Side-chain swaps in a minibinder against a Pseudomonas MarR family regulator

The target is a MarR family transcriptional regulator from Pseudomonas.

Target sequence: MLDLKNRDSQQQAMEAFFFGYRAFTAKADGMLERRGLSRVHQRIVFFISRYPNLSVKELLALLGVTKQALNTPLRQVIEMRLVNSIESQSDKRKRLLELTDAGLRLEQSLRREQVKLLEHVFAEAGETAVNGWLSVNLALGKTQMPTE

Starting binder sequence: GEEEVEEFFNRAVREMRREMRRVKDLDTAEEIKEFMREMRRMHRRYVKELRRLARRAGVDPEAVVTYFNIALLPPFRIMYAHYREAEEEERERQ

The predicted pose of the binder on its target:
């Protein structure tokens, strides 16, 4: 029986997290590679799909990366006609992001494969395990937010 | 029952996200900071009602609240980004 407060159990949890994530992304990674894309491109189209009319600054906040790290992959998805950059009506110095039809189709195809995997794994693991997993991930996500 | 909880959940997420986008209309770090406090109060009120509805429906209230908090974390990150931008711009003018 694991004691999650000792160092060996904590290292096992770290490994489980790593291998679980690797498995979660595996099919999407292959689909992206065949298109000359990477995980950062998937994350860009995912968040633009979820939050239409994002500014670049808002996208940076969601991704948690520097502007320097975002500039090249964002330019690439725009050049590939997956993302449109349009001028804000209220402030023409601000650029807003939206998916093209091709960008939406790409995002949906990648998400479909990941959802298939989650449905299978959640059914096997059971509701209690899924709720525990969600609670742990919520707690992790909150460490990146101000406490005040 | 369960349908009532789901309907309230979906409405609460939509309403919170709509309200939180008003951050774009604010100019100063102090205005945004106060708006964020207002949104946290609104969030707590929805959480309280979600727990009540979940318990009445026989649904696990902590699971429902966890889903709700996950749904709202990205909008809070966006609001915080606006706050940081305003704060930095004010510091640069000084």

All structures and binding changes come from a model's prediction of each variant's interface, not from measurement.

Trial 1 applies K24->M/R77->V/I78->K to the starting binder, the first incumbent. K24 forms a salt bridge with target E58, R77 hydrogen-bonds to the backbone of target G141 and touches target M145, and I78 rests against target E58 and L62. The result is a large predicted loss. The model cannot place the variant reliably. A charged lysine beside target L62 is a plausible cause, though the removal of two polar links may also matter.

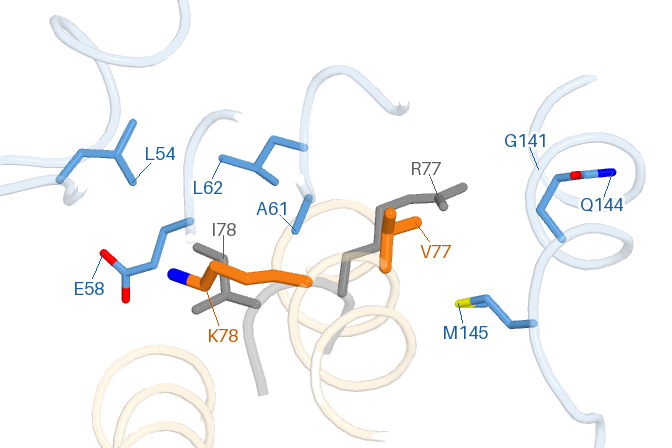
I78->K and R77->V near target E58, L62, G141 and M145, with old side chains in gray, new ones in orange and target residues in blue. The close-ups each come from a single predicted structure, whose polar contacts are dashed; the text counts only contacts that most of the models share.

Trial 2 makes A63->R/A81->L/E85->S. A63 sits against target N131, A81 grazes target K57 and A61, and E85 forms a salt bridge with target K57. Computed binding goes down. R63 gains a salt bridge to target E127 and L81 meets target E58 and A61, but S85 offers target K57 only a hydrogen bond. The original charge pair may be worth more than the added contacts.

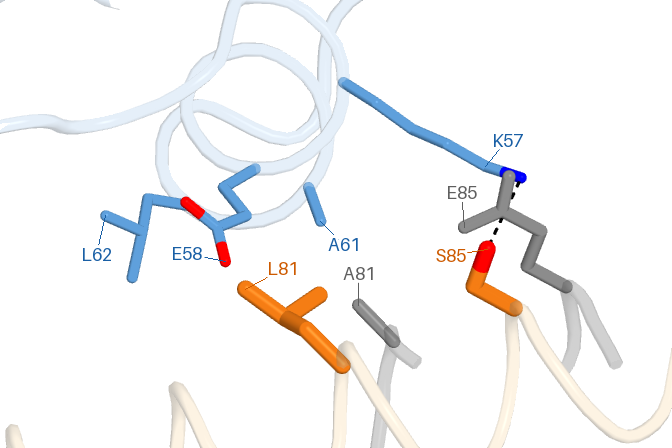
A81->L and E85->S near target K57, E58, A61 and L62.

Trial 3 tests A71->E/P75->R in the binder's third helix, where A71 has no consistent partner and P75 brushes target Y51. Predicted binding is essentially unchanged, and the incumbent stays. E71 pairs with target R50 and R75 lies against target Y51, while binder H82 loses its packing with target E58. These changes may offset one another.

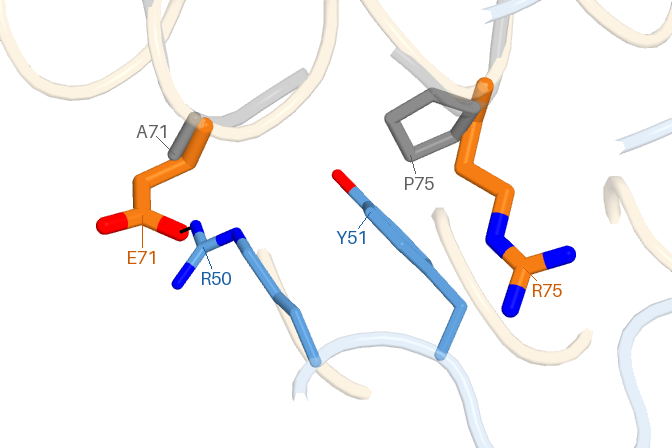
P75->R and A71->E near target R50 and Y51.

Trial 4 introduces A63->S/I70->V/L73->K. A63 contacts target N131, I70 lies against target L134 and L138, and L73 covers target G141. Computed binding falls sharply. S63 hydrogen-bonds to target N131, but the shorter V70 hardly reaches target L134. K73 bonds to the backbone of target G141, while binder R77 loses its own bond there. Thinner nonpolar packing at the two target leucines is a likely contributor.

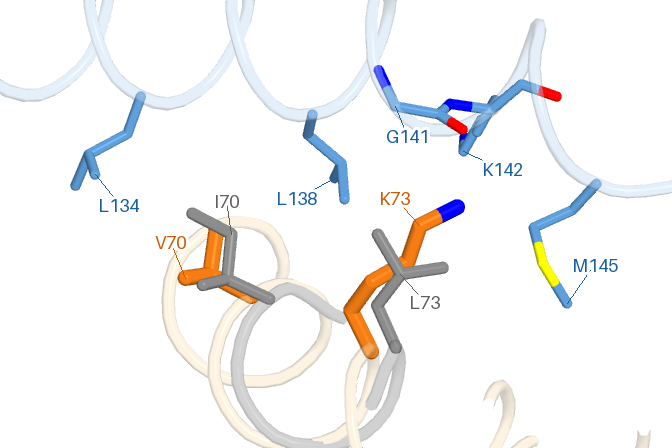
L73->K and I70->V near target L134, L138 and G141.

Trial 5 makes A63->D/F76->V/H82->N. A63 touches target N131, F76 skims target M145, and H82 both leans on and hydrogen-bonds to target E58. A predicted loss follows. D63 bonds to target N131 and V76 meets target M145, but N82 keeps only the hydrogen bond. Among several changes elsewhere, binder E85 loses its salt bridge to target K57. A small side chain at binder position 82 may support this end of the helix less well than a ring.

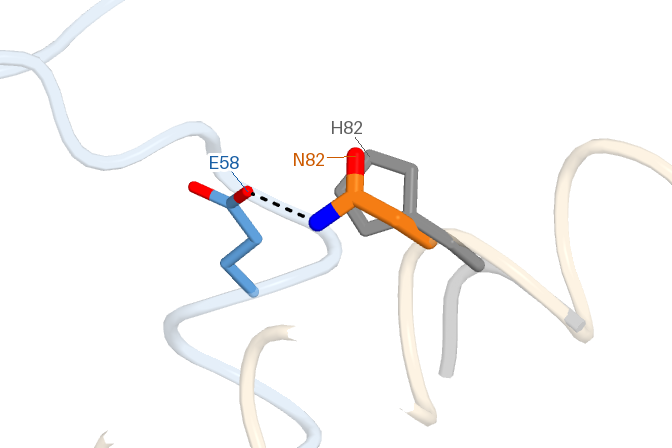
H82->N near target E58.

Trial 6 tests L73->F/I78->L, replacing the leucine over target G141 and the isoleucine against target E58 and L62. Computed binding drops. F73 extends to target K142 and M145, and L78 keeps the same partners. However, the hydrogen bond from binder R77 moves from the backbone of target G141 to that of target A61, and binder H82 loses its packing with target E58. The altered shapes may disturb their neighbors even though both swaps remain nonpolar.

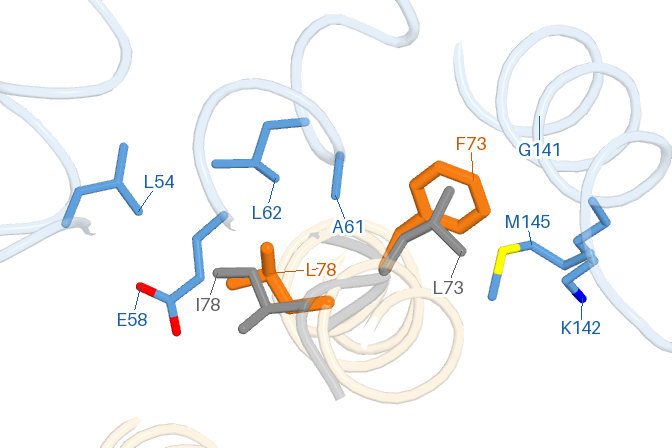
L73->F and I78->L near target E58, L62, G141, K142 and M145.

Trial 7 combines I78->L/Y80->R/E85->Q. I78 contacts target E58 and L62, Y80 rests on target P146, and E85 pairs with target K57. The predicted loss is large. No dependable binding arrangement emerges, so the new contacts are unknown. Removing both an aromatic ring and a negative charge could weaken two attachment points at once.

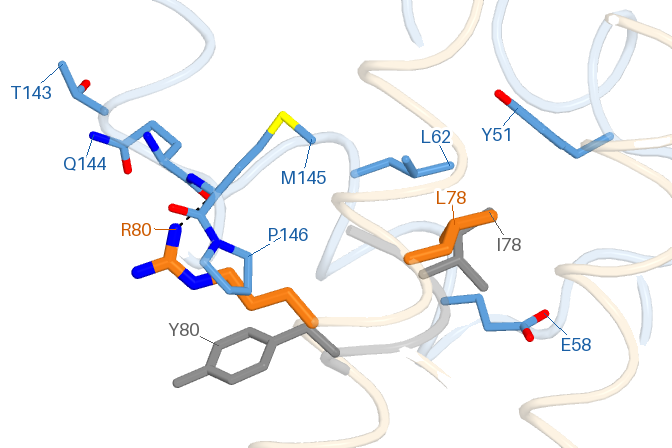
I78->L and Y80->R near target E58, L62, M145 and P146.

Trial 8 makes D60->T/I78->H. D60, in a binder loop, just reaches target N131, while I78 sits against target E58 and L62. Computed binding goes down steeply, and the binder's placement becomes uncertain. Since D60 makes so little contact, the likelier cause is a polar ring in the space that isoleucine fills, although an effect on the loop cannot be excluded.

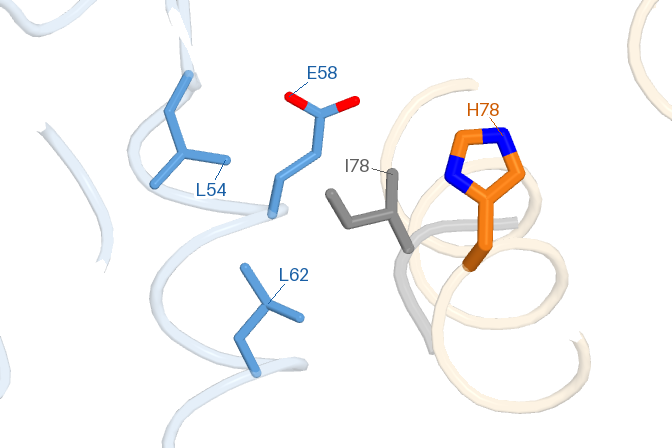
I78->H near target L54, E58 and L62.

Trial 9 introduces Y67->R/P74->L/Y80->R, whose original residues touch target L134, Y51 and P146, respectively. This brings a large predicted loss, and the model finds no trustworthy arrangement for the pair. Leucine may fit poorly where the compact proline meets target Y51, or arginine may be a poor partner for target P146. The three effects cannot be separated here.

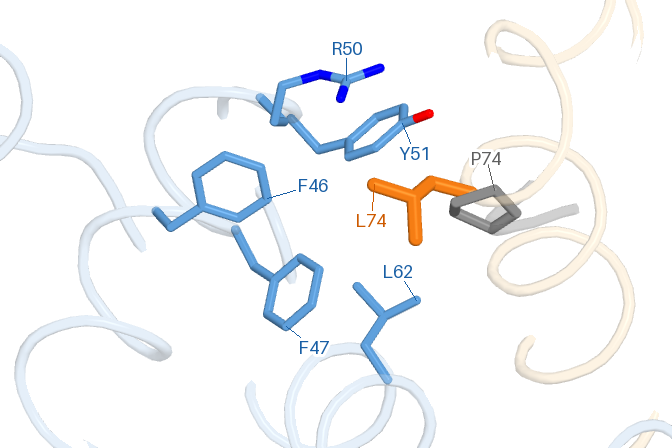
P74->L near target F46, F47, R50, Y51 and L62.

Trial 10 tests N69->M/Y80->L. N69 lies against target L138 and Y80 against target P146. Computed binding holds about level, so neither swap is kept. M69 retains the contact with target L138, L80 touches target M145 and P146, and binder R40 reaches target E148. This suggests that a nonpolar side chain can stand in for the ring at binder position 80.

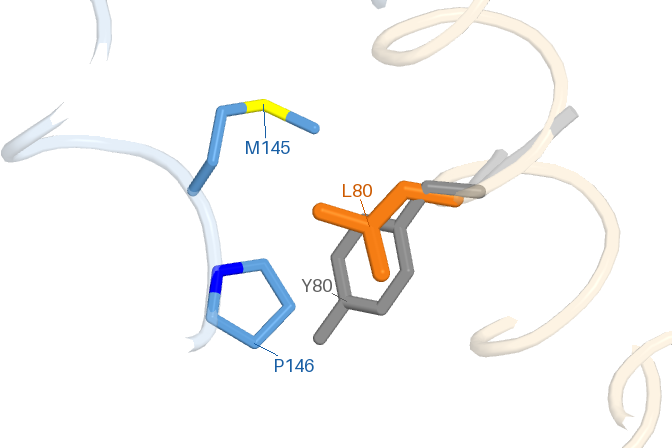
Y80->L near target M145 and P146.

Trial 11 makes R21->L/P75->A/Y80->L. R21, in the first helix, lightly touches target P52 and N53, P75 grazes target Y51, and Y80 rests on target P146. The outcome is a predicted loss. L21 settles against target Y51, the binder shifts, and L80 has no stable partner. Binder T66 and I70 leave target L134, and binder N69 leaves target L138. The contacts gained apparently do not repay the loosening of the third helix.

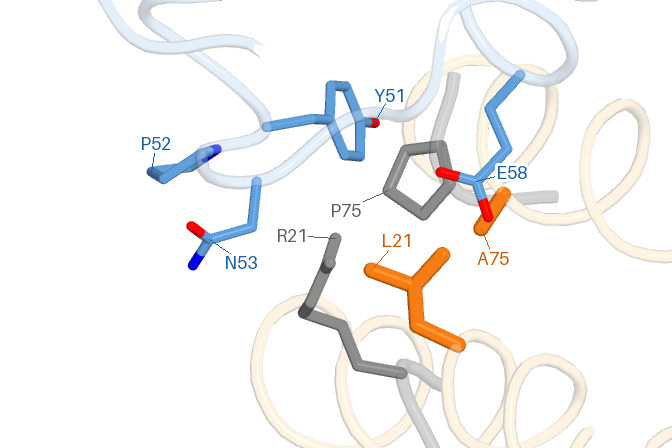
R21->L and P75->A near target Y51, P52 and N53.

Trial 12 applies K24->R/H82->Y to two residues that share a partner, target E58. K24 forms a salt bridge with it, while H82 touches it and supplies a hydrogen bond. Computed binding goes up, and this variant becomes the incumbent. R24 keeps the salt bridge and adds a hydrogen bond to the backbone of target N53. Y82 keeps both interactions with target E58 and also lies against target K57, while binder R40 reaches target E148. Each larger side chain preserves an existing role and extends it, which may explain the gain, though neither is tested alone.

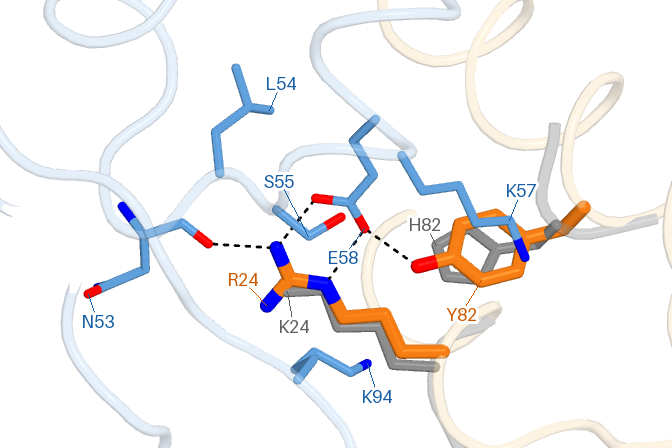
K24->R and H82->Y near target N53, K57 and E58.

Trial 13 makes Y67->F/N69->V in the new incumbent, where Y67 touches target L134 and N69 touches target L138. Computed binding declines. F67 and V69 retain those same partners, so the contacts do not explain the result.

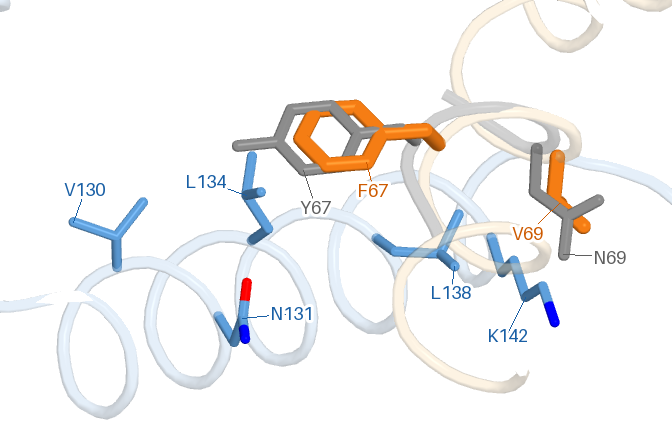
Y67->F and N69->V near target N131, L134 and L138.

Trial 14 tests R24->S/R77->V/E85->Y. R24 links to target N53 and E58, R77 to target G141 and M145, and E85 to target K57. The variant shows a predicted loss. S24 hydrogen-bonds to target K94, V77 meets target L62 and M145, and Y85 touches target K57 without pairing with its charge. Giving up two salt bridges probably outweighs the new packing, even though binder R21 takes over a bridge to target E58.

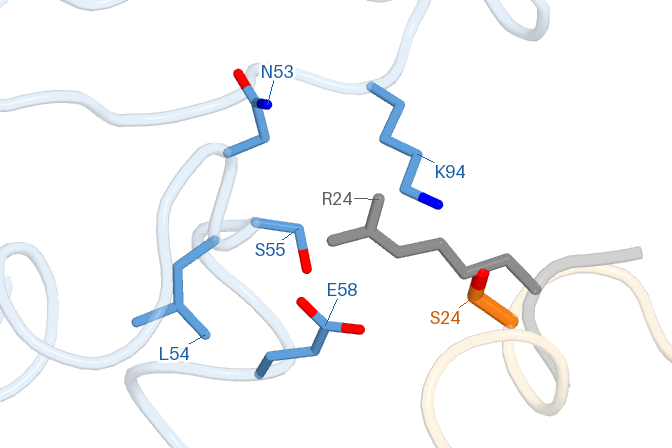
R24->S near target N53, E58 and K94.

Trial 15 introduces Y67->R/N69->Q/R77->I. Y67 contacts target L134, N69 contacts target L138, and R77 bonds to the backbone of target G141 while touching target M145. The result is a predicted gain, and all three swaps are kept. R67 only grazes target L134, Q69 stays against target L138, and I77 sits against target A61 and M145. Isoleucine may suit these nonpolar neighbors well enough to repay the lost hydrogen bond. Its share is uncertain, since no variant isolates it, and the similar valine appears in two predicted losses, both of which also remove salt bridges.

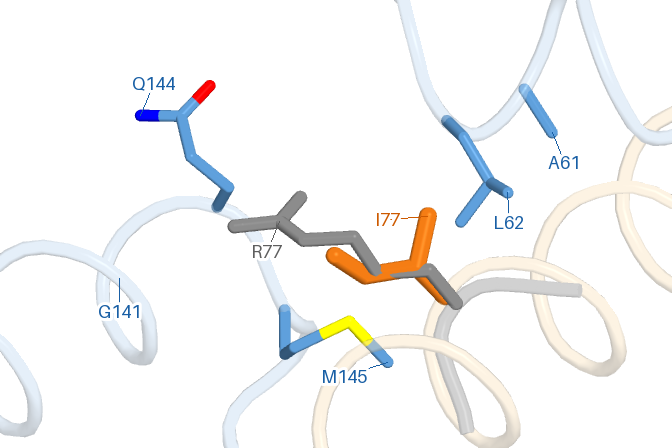
R77->I near target A61, L62, G141 and M145.

The best design overall is the trial 15 variant, which carries K24->R/Y67->R/N69->Q/R77->I/H82->Y. It shows a large predicted gain over the start, and its interface is modelled with confidence.

Final binder sequence: GEEEVEEFFNRAVREMRREMRRVRDLDTAEEIKEFMREMRRMHRRYVKELRRLARRAGVDPEAVVTRFQIALLPPFIIMYAYYREAEEEERERQ

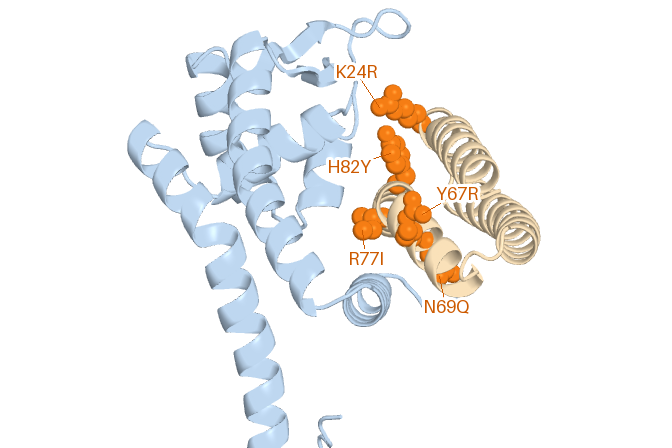
The whole final complex, with the target in pale blue, the binder in pale orange and the side chains that differ from the start as orange spheres.

The predictions favor a binder whose third helix presents a mostly nonpolar face to this target. Binder T66, Q69 and I70 cover target L134 and L138, L73 lies over target G141, and P74 meets target Y51. Isoleucines at binder positions 77 and 78 fit against target A61, L62 and M145. Position 80 appears to accept tyrosine or leucine beside target P146. Around target K57 and E58, the predictions favor complementary charges and hydrogen bonds, supplied by arginine at binder position 24, tyrosine at 82 and glutamate at 85.

Because swaps are always tested together, the features to avoid are inferences. Every variant that replaces binder I78, E85, L73 or A63 shows a predicted loss, as do those that shorten I70, replace P74 or put arginine at position 80. Extra contacts alone do not reliably raise computed binding. The predictions favor adding them while the central packing and the salt bridges to target K57 and E58 stay intact.